# Side-chain swaps in a minibinder against a DUF952 protein

The target, a DUF952 domain-containing protein from Alphaproteobacteria: MADRIVYKILTSAEHEIFERTGSFSGSPADLADGFIHFSTGAQVPGTLDRHFSGQSDLMLLAVDCGLLDPAAMRWEPARGGQLFPHLYAVLPWGAVVAVCPVTRDANGQVQLPV

The starting design, an 86-residue minibinder: MSVKEELLERVLEKILEKAEDADEVEVKIYVEKDPNGNYRLTIEYTLVKNGEIIPFTVYFKFNGDKRSEERAEKIRERIAEKLRKR

Co-folded model of the target and the binder:
Amino acid sequence: MADRIVYKILTSAEHEIFERTGSFSGSPADLADGFIHFSTGAQVPGTLDRHFSGQSDLMLLAVDCGLLDPAAMRWEPARGGQLFPHLYAVLPWGAVVAVCPVTRDANGQVQLPV
Amino acid sequence: MSVKEELLERVLEKILEKAEDADEVEVKIYVEKDPNGNYRLTIEYTLVKNGEIIPFTVYFKFNGDKRSEERAEKIRERIAEKLRKR
């Protein structure tokens, strides 16, 4: 079943460039690792806490996996043995279905509309 | 149901869930053009709880046309009906 929707966390600047150009080759960490890192909906808070702690101006992009090449998508173990979705290809803007700014409450806790 | 429609339903359910714990909730749903001239369905909602104001925004990619406004109106009606029951 699955996680037909996967999520990418970008800075606002990265999001603007992605939408304008139509494709996304990766953030610096993605380029260093050789694939685009996604999270499932359940994994998003953990990713924000571990890799984006205290950062503002972040955007969460909801991506339809059915619009990606399934041969390029791999679910690979990472921290804690969980499988995380990795895309070994350029992400097309056409696969993005929704975008939302990441909001944090007064305690710094992530508040998501999804 | 498409993935986008499933996500929309999840967002609406989340609004209702968060509204149960809030002192106040305001929801705005509309079709607009983004800065690049593309249409989007925008859902904004604001929760007030214990004096803290927490805004949320979701932009859904959208092919703007006459049916888009009709869909937005139906979504507004659905959320209004559900909020009246809380």
């Amino acid at each position: 079943m699955a996680d037909r929707i996967v999520y990418k966390i970008l800075t606002s600047a990265e999001h603007e460039i992605f939408e304008r150009t139509g494709s996304f080759s990766g953030s610096p960490a993605d380029l260093a690792d050789g694939f685009i890192h996604f999270s499932t909906g359940a994994q998003v808070p953990g990713t924000l806490d571990r890799h984006f702690s205290g950062q503002s101006d972040l955007m969460l992009l909801a991506v339809d996996c059915g619009l990606l090449d399934p041969a390029a998508m791999r679910w690979e173990p990472a921290r804690g043995g969980q499988l995380f979705p990795h895309l070994y290809a350029v992400l097309p803007w056409g696969a993005v279905v929704a975008v939302c700014p990441v909001t944090r409450d007064a305690n710094g806790q992530v508040q998501l509309p999804v | 149901m498409s993935v986008k429609e499933e996500l929309l339903e999840r967002v609406l359910e989340k609004i209702l869930e968060k509204a149960e714990d809030a002192d106040e909730v305001e929801v705005k749903i509309y079709v607009e053009k983004d800065p690049n001239g593309n249409y989007r369905l925008t859902i904004e909602y604001t929760l007030v709880k214990n004096g803290e104001i927490i805004p949320f925004t979701v932009y859904f990619k959208f092919n703007g046309d006459k049916r888009s406004e009709e869909r937005a109106e139906k979504i507004r009606e659905r959320i209004a009906e559900k909020l009246r029951k809380r």

The site centred on the target strand running from Val97 to Thr103. The binder's third strand paired with it through backbone hydrogen bonds, while the binder's first helix lay across target Arg4, Ile5 and Asp64 and reached the target's C-terminal stretch, Gln111 to Val114. All structures and binding outcomes here were predicted by computer, not measured.

Each trial was compared with the working design, meaning the best design up to that point.

## Trial 1: Val58Met

Val58Met left predicted affinity essentially unchanged. From the binder's third strand, both side chains rested against target Cys100 and Pro113. Polar contacts with target His15 and Glu19 appeared elsewhere, while binder Tyr45 lost target Pro113. The swap was not kept.

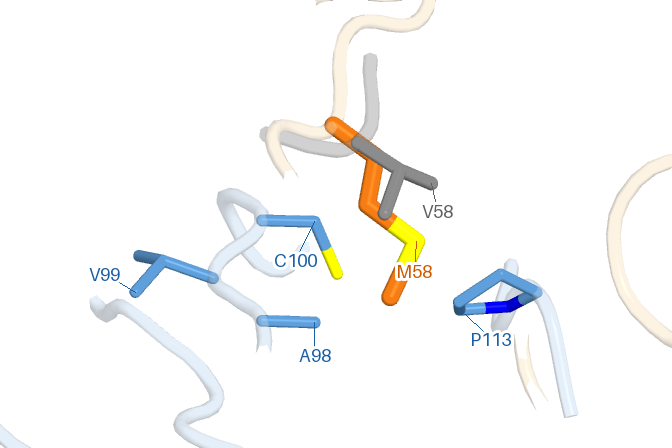
Val58Met, with the old side chain in gray, the new one in orange, and target Ala98, Val99, Cys100 and Pro113 in blue. The close-ups each come from a single predicted structure, whose polar contacts are dashed; the text follows the consensus of the predictions, so the two can differ.

## Trial 2: Lys61Tyr

With Lys61Tyr, the design was expected to bind about as well as before. The third-strand lysine had hydrogen-bonded to the backbone of target Trp93 and Val96. Tyrosine bonded to target Glu19 instead, lay against Trp93 and Val99, and preserved the backbone pairing with Val97. The exchange was apparently even, and Lys61 stayed.

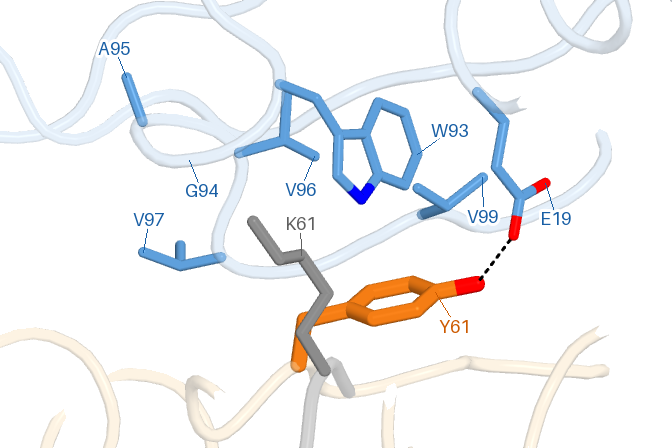
Lys61Tyr beside target Glu19, Trp93, Val96, Val97 and Val99.

## Trial 3: Leu7Arg + Arg10Gln

Leu7Arg + Arg10Gln was predicted to impair binding severely. In the first helix, Leu7 had made nonpolar contact with target Ile5 and Val114. Arginine formed a salt bridge with target Asp64 but brought its positive charge near target Arg4, and binder Val3 lost its hold on that patch. Position 10 only grazed the target with either side chain. Disruption by Arg7 was a plausible cause, though the trial did not separate the swaps, and both were dropped.

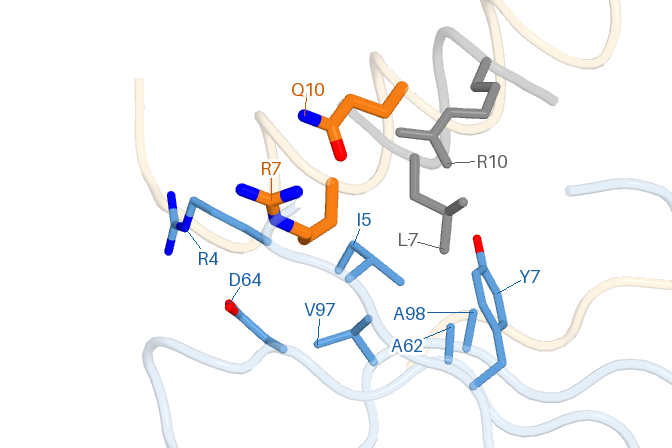
Leu7Arg + Arg10Gln near target Arg4, Ile5, Tyr7, Asp64 and Val97.

## Trial 4: Glu52Asn

Glu52Asn made no appreciable difference to predicted binding. The third-strand glutamate had touched target Asp105 and Ala106 and hydrogen-bonded to the Ala106 backbone. Asparagine removed the like-charge pairing with Asp105 but made no lasting contact, so relief and loss may have cancelled. Glu52 remained.

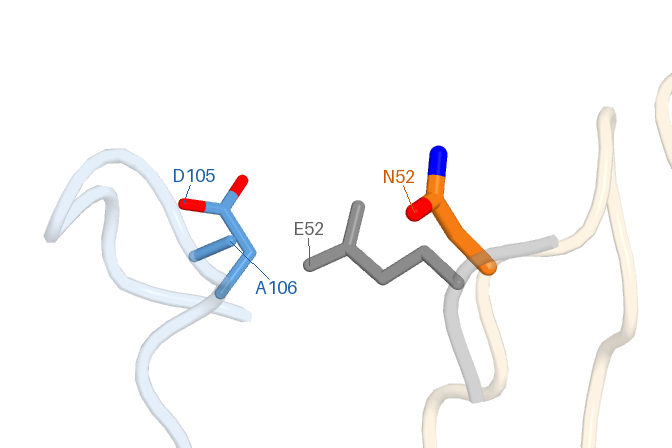
Glu52Asn beside target Asp105 and Ala106.

## Trial 5: Lys14Tyr + Ile54Asp

Predicted affinity held about level with Lys14Tyr + Ile54Asp. On the helix, tyrosine retained the lysine's contact with target Pro113 and added a hydrogen bond to target Gln111. On the strand, aspartate gave up most of the isoleucine's contact with that same glutamine. A gain may have offset a loss, and neither swap was carried forward.

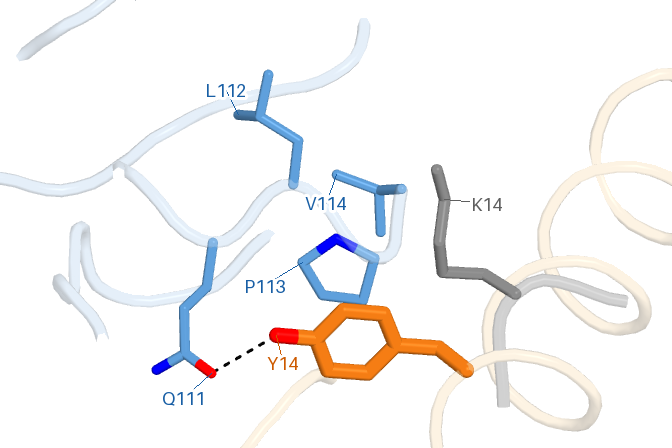
Lys14Tyr with target Gln111, Leu112, Pro113 and Val114.

## Trial 6: Lys4Glu + Phe60Trp

The Lys4Glu + Phe60Trp design was expected to be a much weaker binder. Helix position 4 still touched target Val97 and strand position 60 still touched target Ala98, so the contacts did not explain the drop. The charge reversal, the bulkier ring or both could have been responsible. The pair was discarded.

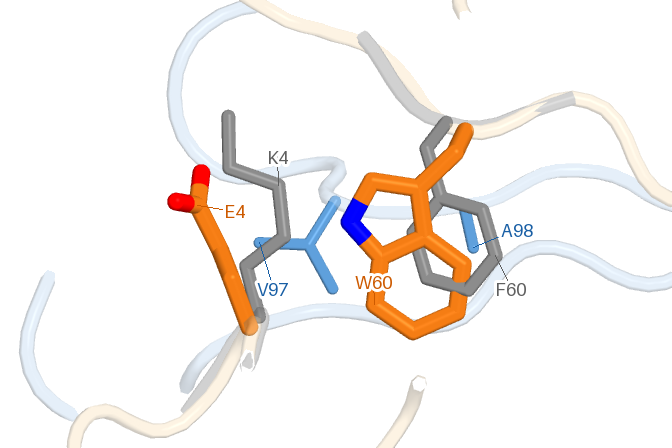
Lys4Glu + Phe60Trp beside target Val97 and Ala98.

## Trial 7: Glu52Ser

Glu52Ser was predicted to leave binding much as it was. Like asparagine, serine lost the contacts with target Asp105 and Ala106 along with the negative charge. Together, these swaps suggested that position 52 contributed little on balance. The working design was still the starting sequence.

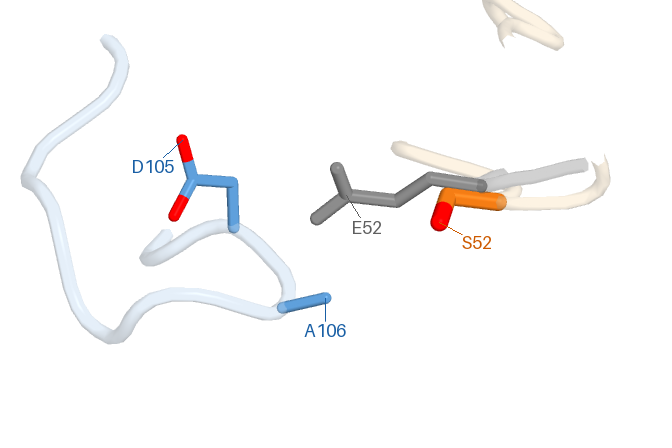
Glu52Ser near target Asp105 and Ala106.

## Trial 8: Phe56Asn

Phe56Asn was predicted to improve binding and entered the working design. The third-strand phenylalanine had lain against target Gln111, Leu112 and Pro113, whereas asparagine hydrogen-bonded to target Thr103. On the binder's helix, Val11 gained contact with target Pro113 and Lys14 bonded to the backbone of target Val114. Binder Asn36 also bonded to the backbone of target Glu19. The small amide probably suited the polar threonine, and removing the ring may have let the target's tail settle against the helix.

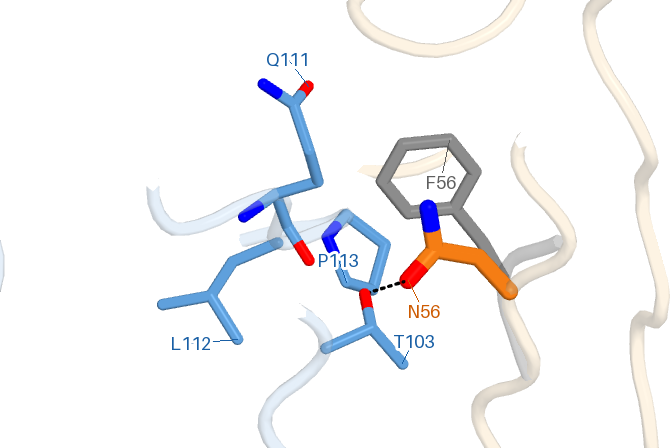
Phe56Asn among target Thr103, Gln111, Leu112 and Pro113.

## Trial 9: Phe60Asn

Predicted affinity decreased sharply with Phe60Asn. The phenylalanine had covered target Ala98, while asparagine bonded to the backbone of target Pro113 in a shifted binding pose. Binder Val3 lost target Ile5 and Asp64, and binder Lys4 lost target Val97. The nonpolar ring seemed to help seat the binder in a way that a hydrogen bond could not replace, and Phe60 was retained.

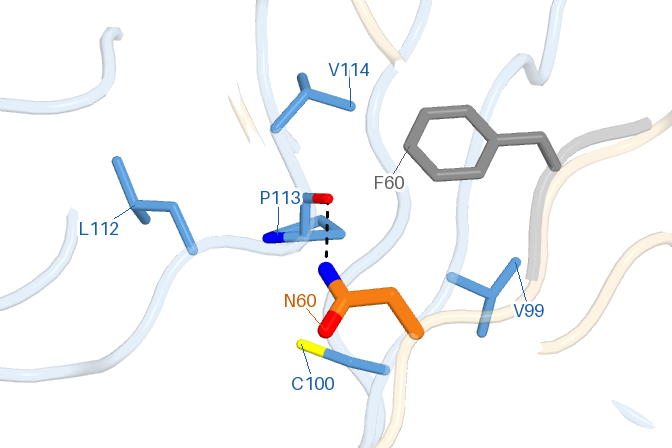
Phe60Asn, with the old binder superimposed on the new pose, near target Val99, Cys100, Leu112, Pro113 and Val114.

## Trial 10: Val11Ala

Val11Ala gave a design expected to be a far weaker binder, and it was set aside. From the helix, valine had met target Pro113 and Val114, but alanine scarcely reached Pro113. Binder Val3 and Tyr45 also lost contacts. The branched side chain probably supplied the nonpolar bulk needed between the helix and the target's tail.

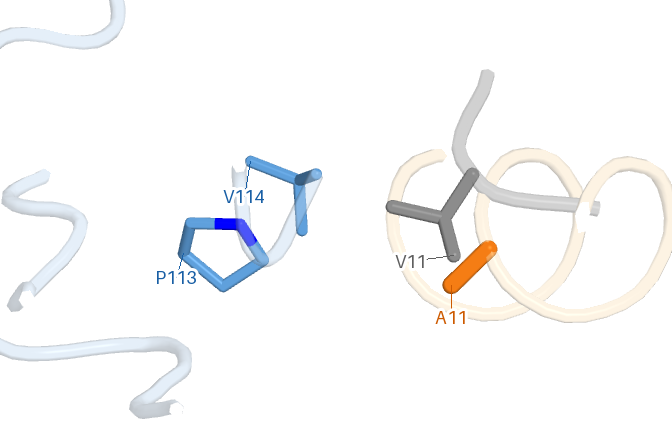
Val11Ala beside target Pro113 and Val114.

## Trial 11: Thr57Tyr

Thr57Tyr increased predicted affinity and joined Phe56Asn in the working design. Both third-strand residues sat against target Pro101, but an aromatic ring offers proline a broad, flat face, which may explain the gain. Elsewhere, binder Lys18 formed a hydrogen bond to target Gln111 as binder Ile54 lost contact with it.

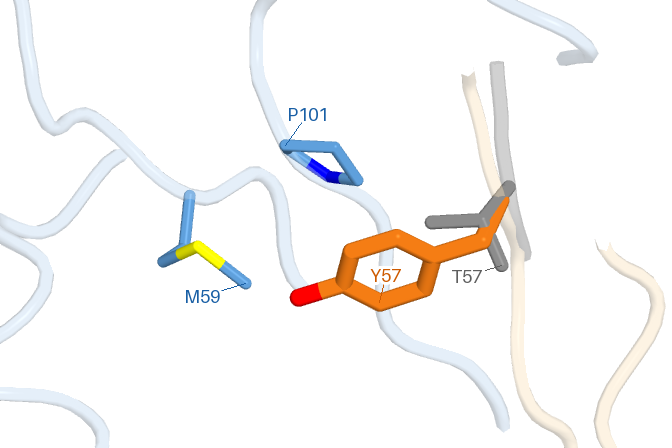
Thr57Tyr with target Met59 and Pro101.

## Trial 12: Phe60Tyr

Phe60Tyr was predicted to impair binding greatly and was rejected. The ring still lay on target Ala98, but binder Val11 lost target Val114 and binder Val58 lost target Pro113. Tyrosine adds only a hydroxyl, so this nonpolar spot may have had little room for it or no partner to satisfy it.

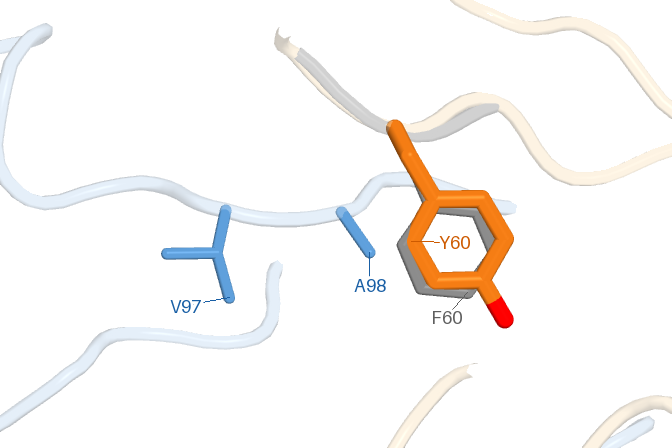
Phe60Tyr next to target Val97 and Ala98.

## Trial 13: Pro55Ala + Lys61Tyr

Pro55Ala + Lys61Tyr brought a large decrease in predicted affinity. Proline had only brushed target Thr103, and alanine made no stable contact. Tyr61 hydrogen-bonded to target His15 and Glu19, but the backbone pairing with target Val97 disappeared along with the lysine's bonds. The binder shifted, and its Val3 came away from the target.

Lys61Tyr alone had been neutral in an earlier design, so the cause could have been the loss of proline's rigidity, the combination or the changed background. Neither swap was kept.

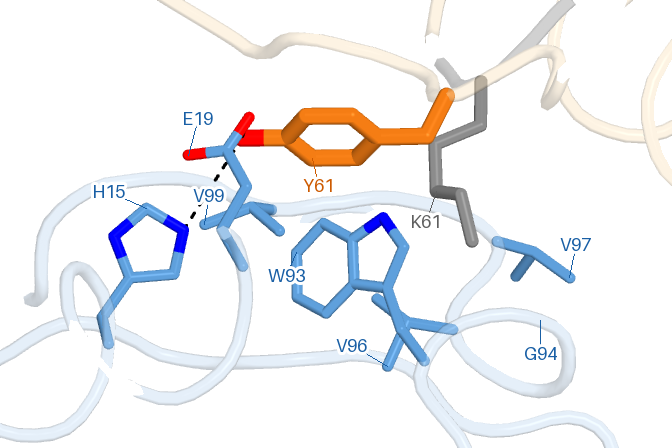
Lys61Tyr among target His15, Glu19, Trp93, Val97 and Val99.

## Trial 14: Tyr57Val

With Tyr57Val, the design was expected to be a weaker binder. Valine still touched target Pro101, while binder Pro35 and Asn36 lost their contacts with target Glu19. Valine resembles the original threonine in shape, and both fell short of tyrosine, which suggested that the ring mattered more than nonpolar character alone. Tyr57 stayed.

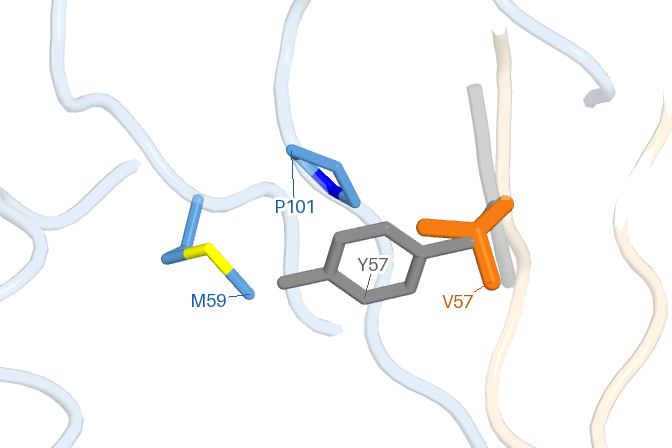
Tyr57Val beside target Met59 and Pro101.

## Trial 15: Val3Ser

Val3Ser had little effect on predicted binding. At the start of the helix, valine had touched target Arg4, Ile5 and Asp64, while serine kept only Ile5. The Val3 contacts lost in earlier trials may therefore have been a symptom of wider movement more than a cause of those declines. The swap was not adopted.

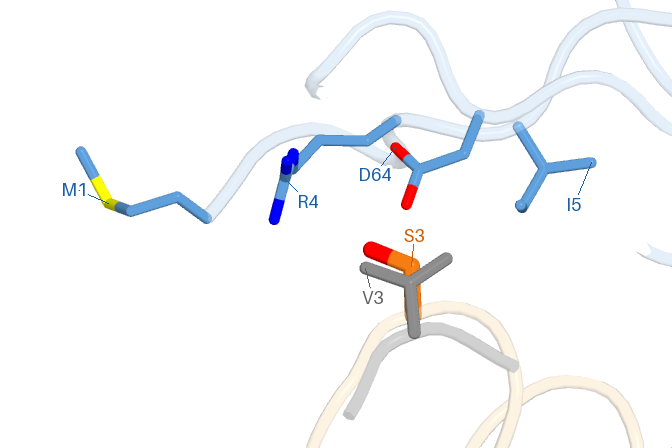
Val3Ser near target Met1, Arg4, Ile5 and Asp64.

## Trial 16: Val3Ser + Tyr57Val

Val3Ser + Tyr57Val was predicted to impair binding. This time serine touched target Arg4 and Ile5 and hydrogen-bonded to Asp64, while valine again replaced the ring on target Pro101. Given the two single swaps, the decline most likely came from Tyr57Val, and the new hydrogen bond did not make up for it. The working design was unchanged.

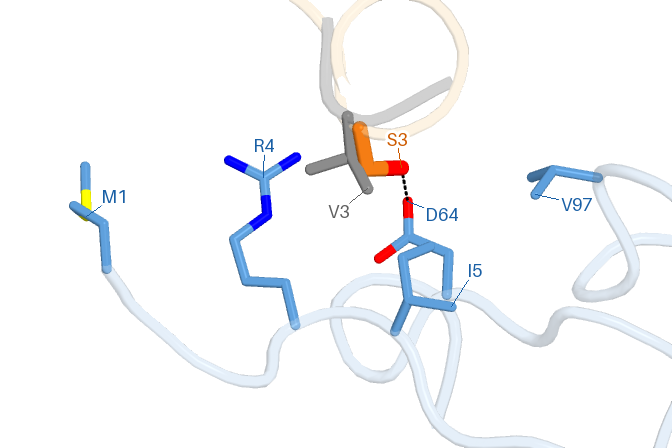
Val3Ser with target Met1, Arg4, Ile5, Asp64 and Val97.

## Trial 17: Arg10Gln + Lys18Leu

Predicted affinity increased with Arg10Gln + Lys18Leu, and both helix swaps were kept. Arg10 had made no persistent contact, and glutamine just reached target Pro113. Leu18 gave up the lysine's hydrogen bond to target Gln111 and only skimmed Gln111 and Leu112.

Binder Ile15 gained target Pro113 and binder Val3 gained target Met1, while binder Val11 and Lys14 let go of target Val114. The less charged helix may have settled differently, but the contacts gave no clear explanation, and neither swap could be credited alone.

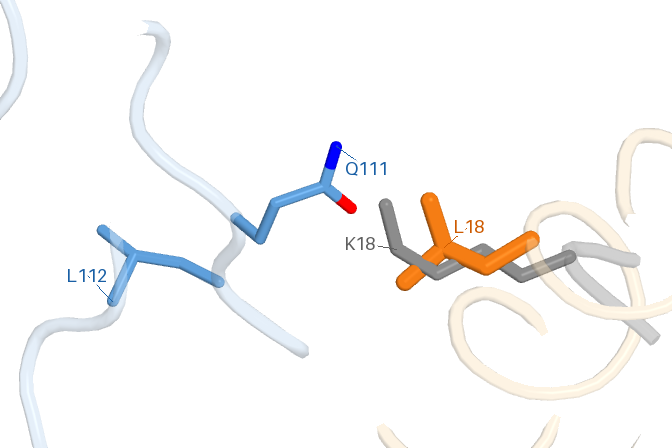
Lys18Leu beside target Gln111 and Leu112.

## Arg10Gln + Lys18Leu + Phe56Asn + Thr57Tyr

The best design overall carried these four swaps: MSVKEELLEQVLEKILELAEDADEVEVKIYVEKDPNGNYRLTIEYTLVKNGEIIPNYVYFKFNGDKRSEERAEKIRERIAEKLRKR

It was expected to be a much stronger binder than the starting design, and its interface was modelled with confidence.

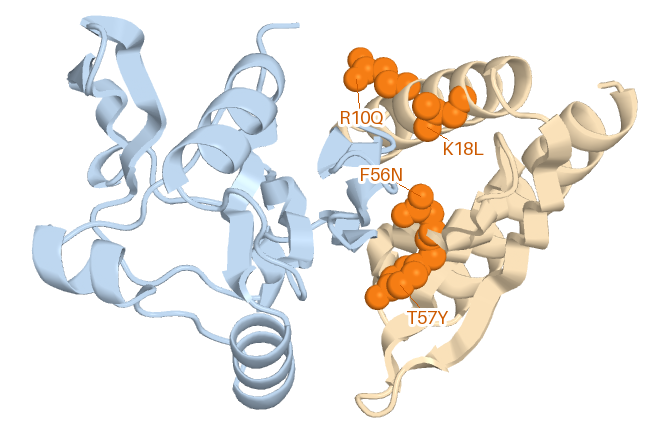
The whole final complex, with the target in pale blue, the binder in pale orange and the side chains that differ from the start as orange spheres.

## What the target wants from a binder

The predictions favored a binder strand paired with the target's strand, with backbone bonds from binder Tyr59 and Lys61 to target Val99 and Val97. Along that binder strand, they preferred a small polar asparagine at 56 facing target Thr103, an aromatic tyrosine at 57 over target Pro101, and phenylalanine at 60 on target Ala98. On the helix, they favored nonpolar bulk against target Pro113, most clearly from Val11, along with Gln10 and Leu18 as a pair. Binder positions 3, 52, 58 and 61 tolerated the single swaps tried, without benefit.

The predictions disfavored shrinking binder Val11, placing a polar group at 60, or using a short branched residue at 57. Leu7Arg, Lys4Glu, Phe60Trp and Pro55Ala also warranted caution, although each was tried only in a pair. A new hydrogen bond or salt bridge was an unreliable guide by itself, as several appeared in designs that lost nonpolar packing or strand pairing and were predicted to bind far more weakly.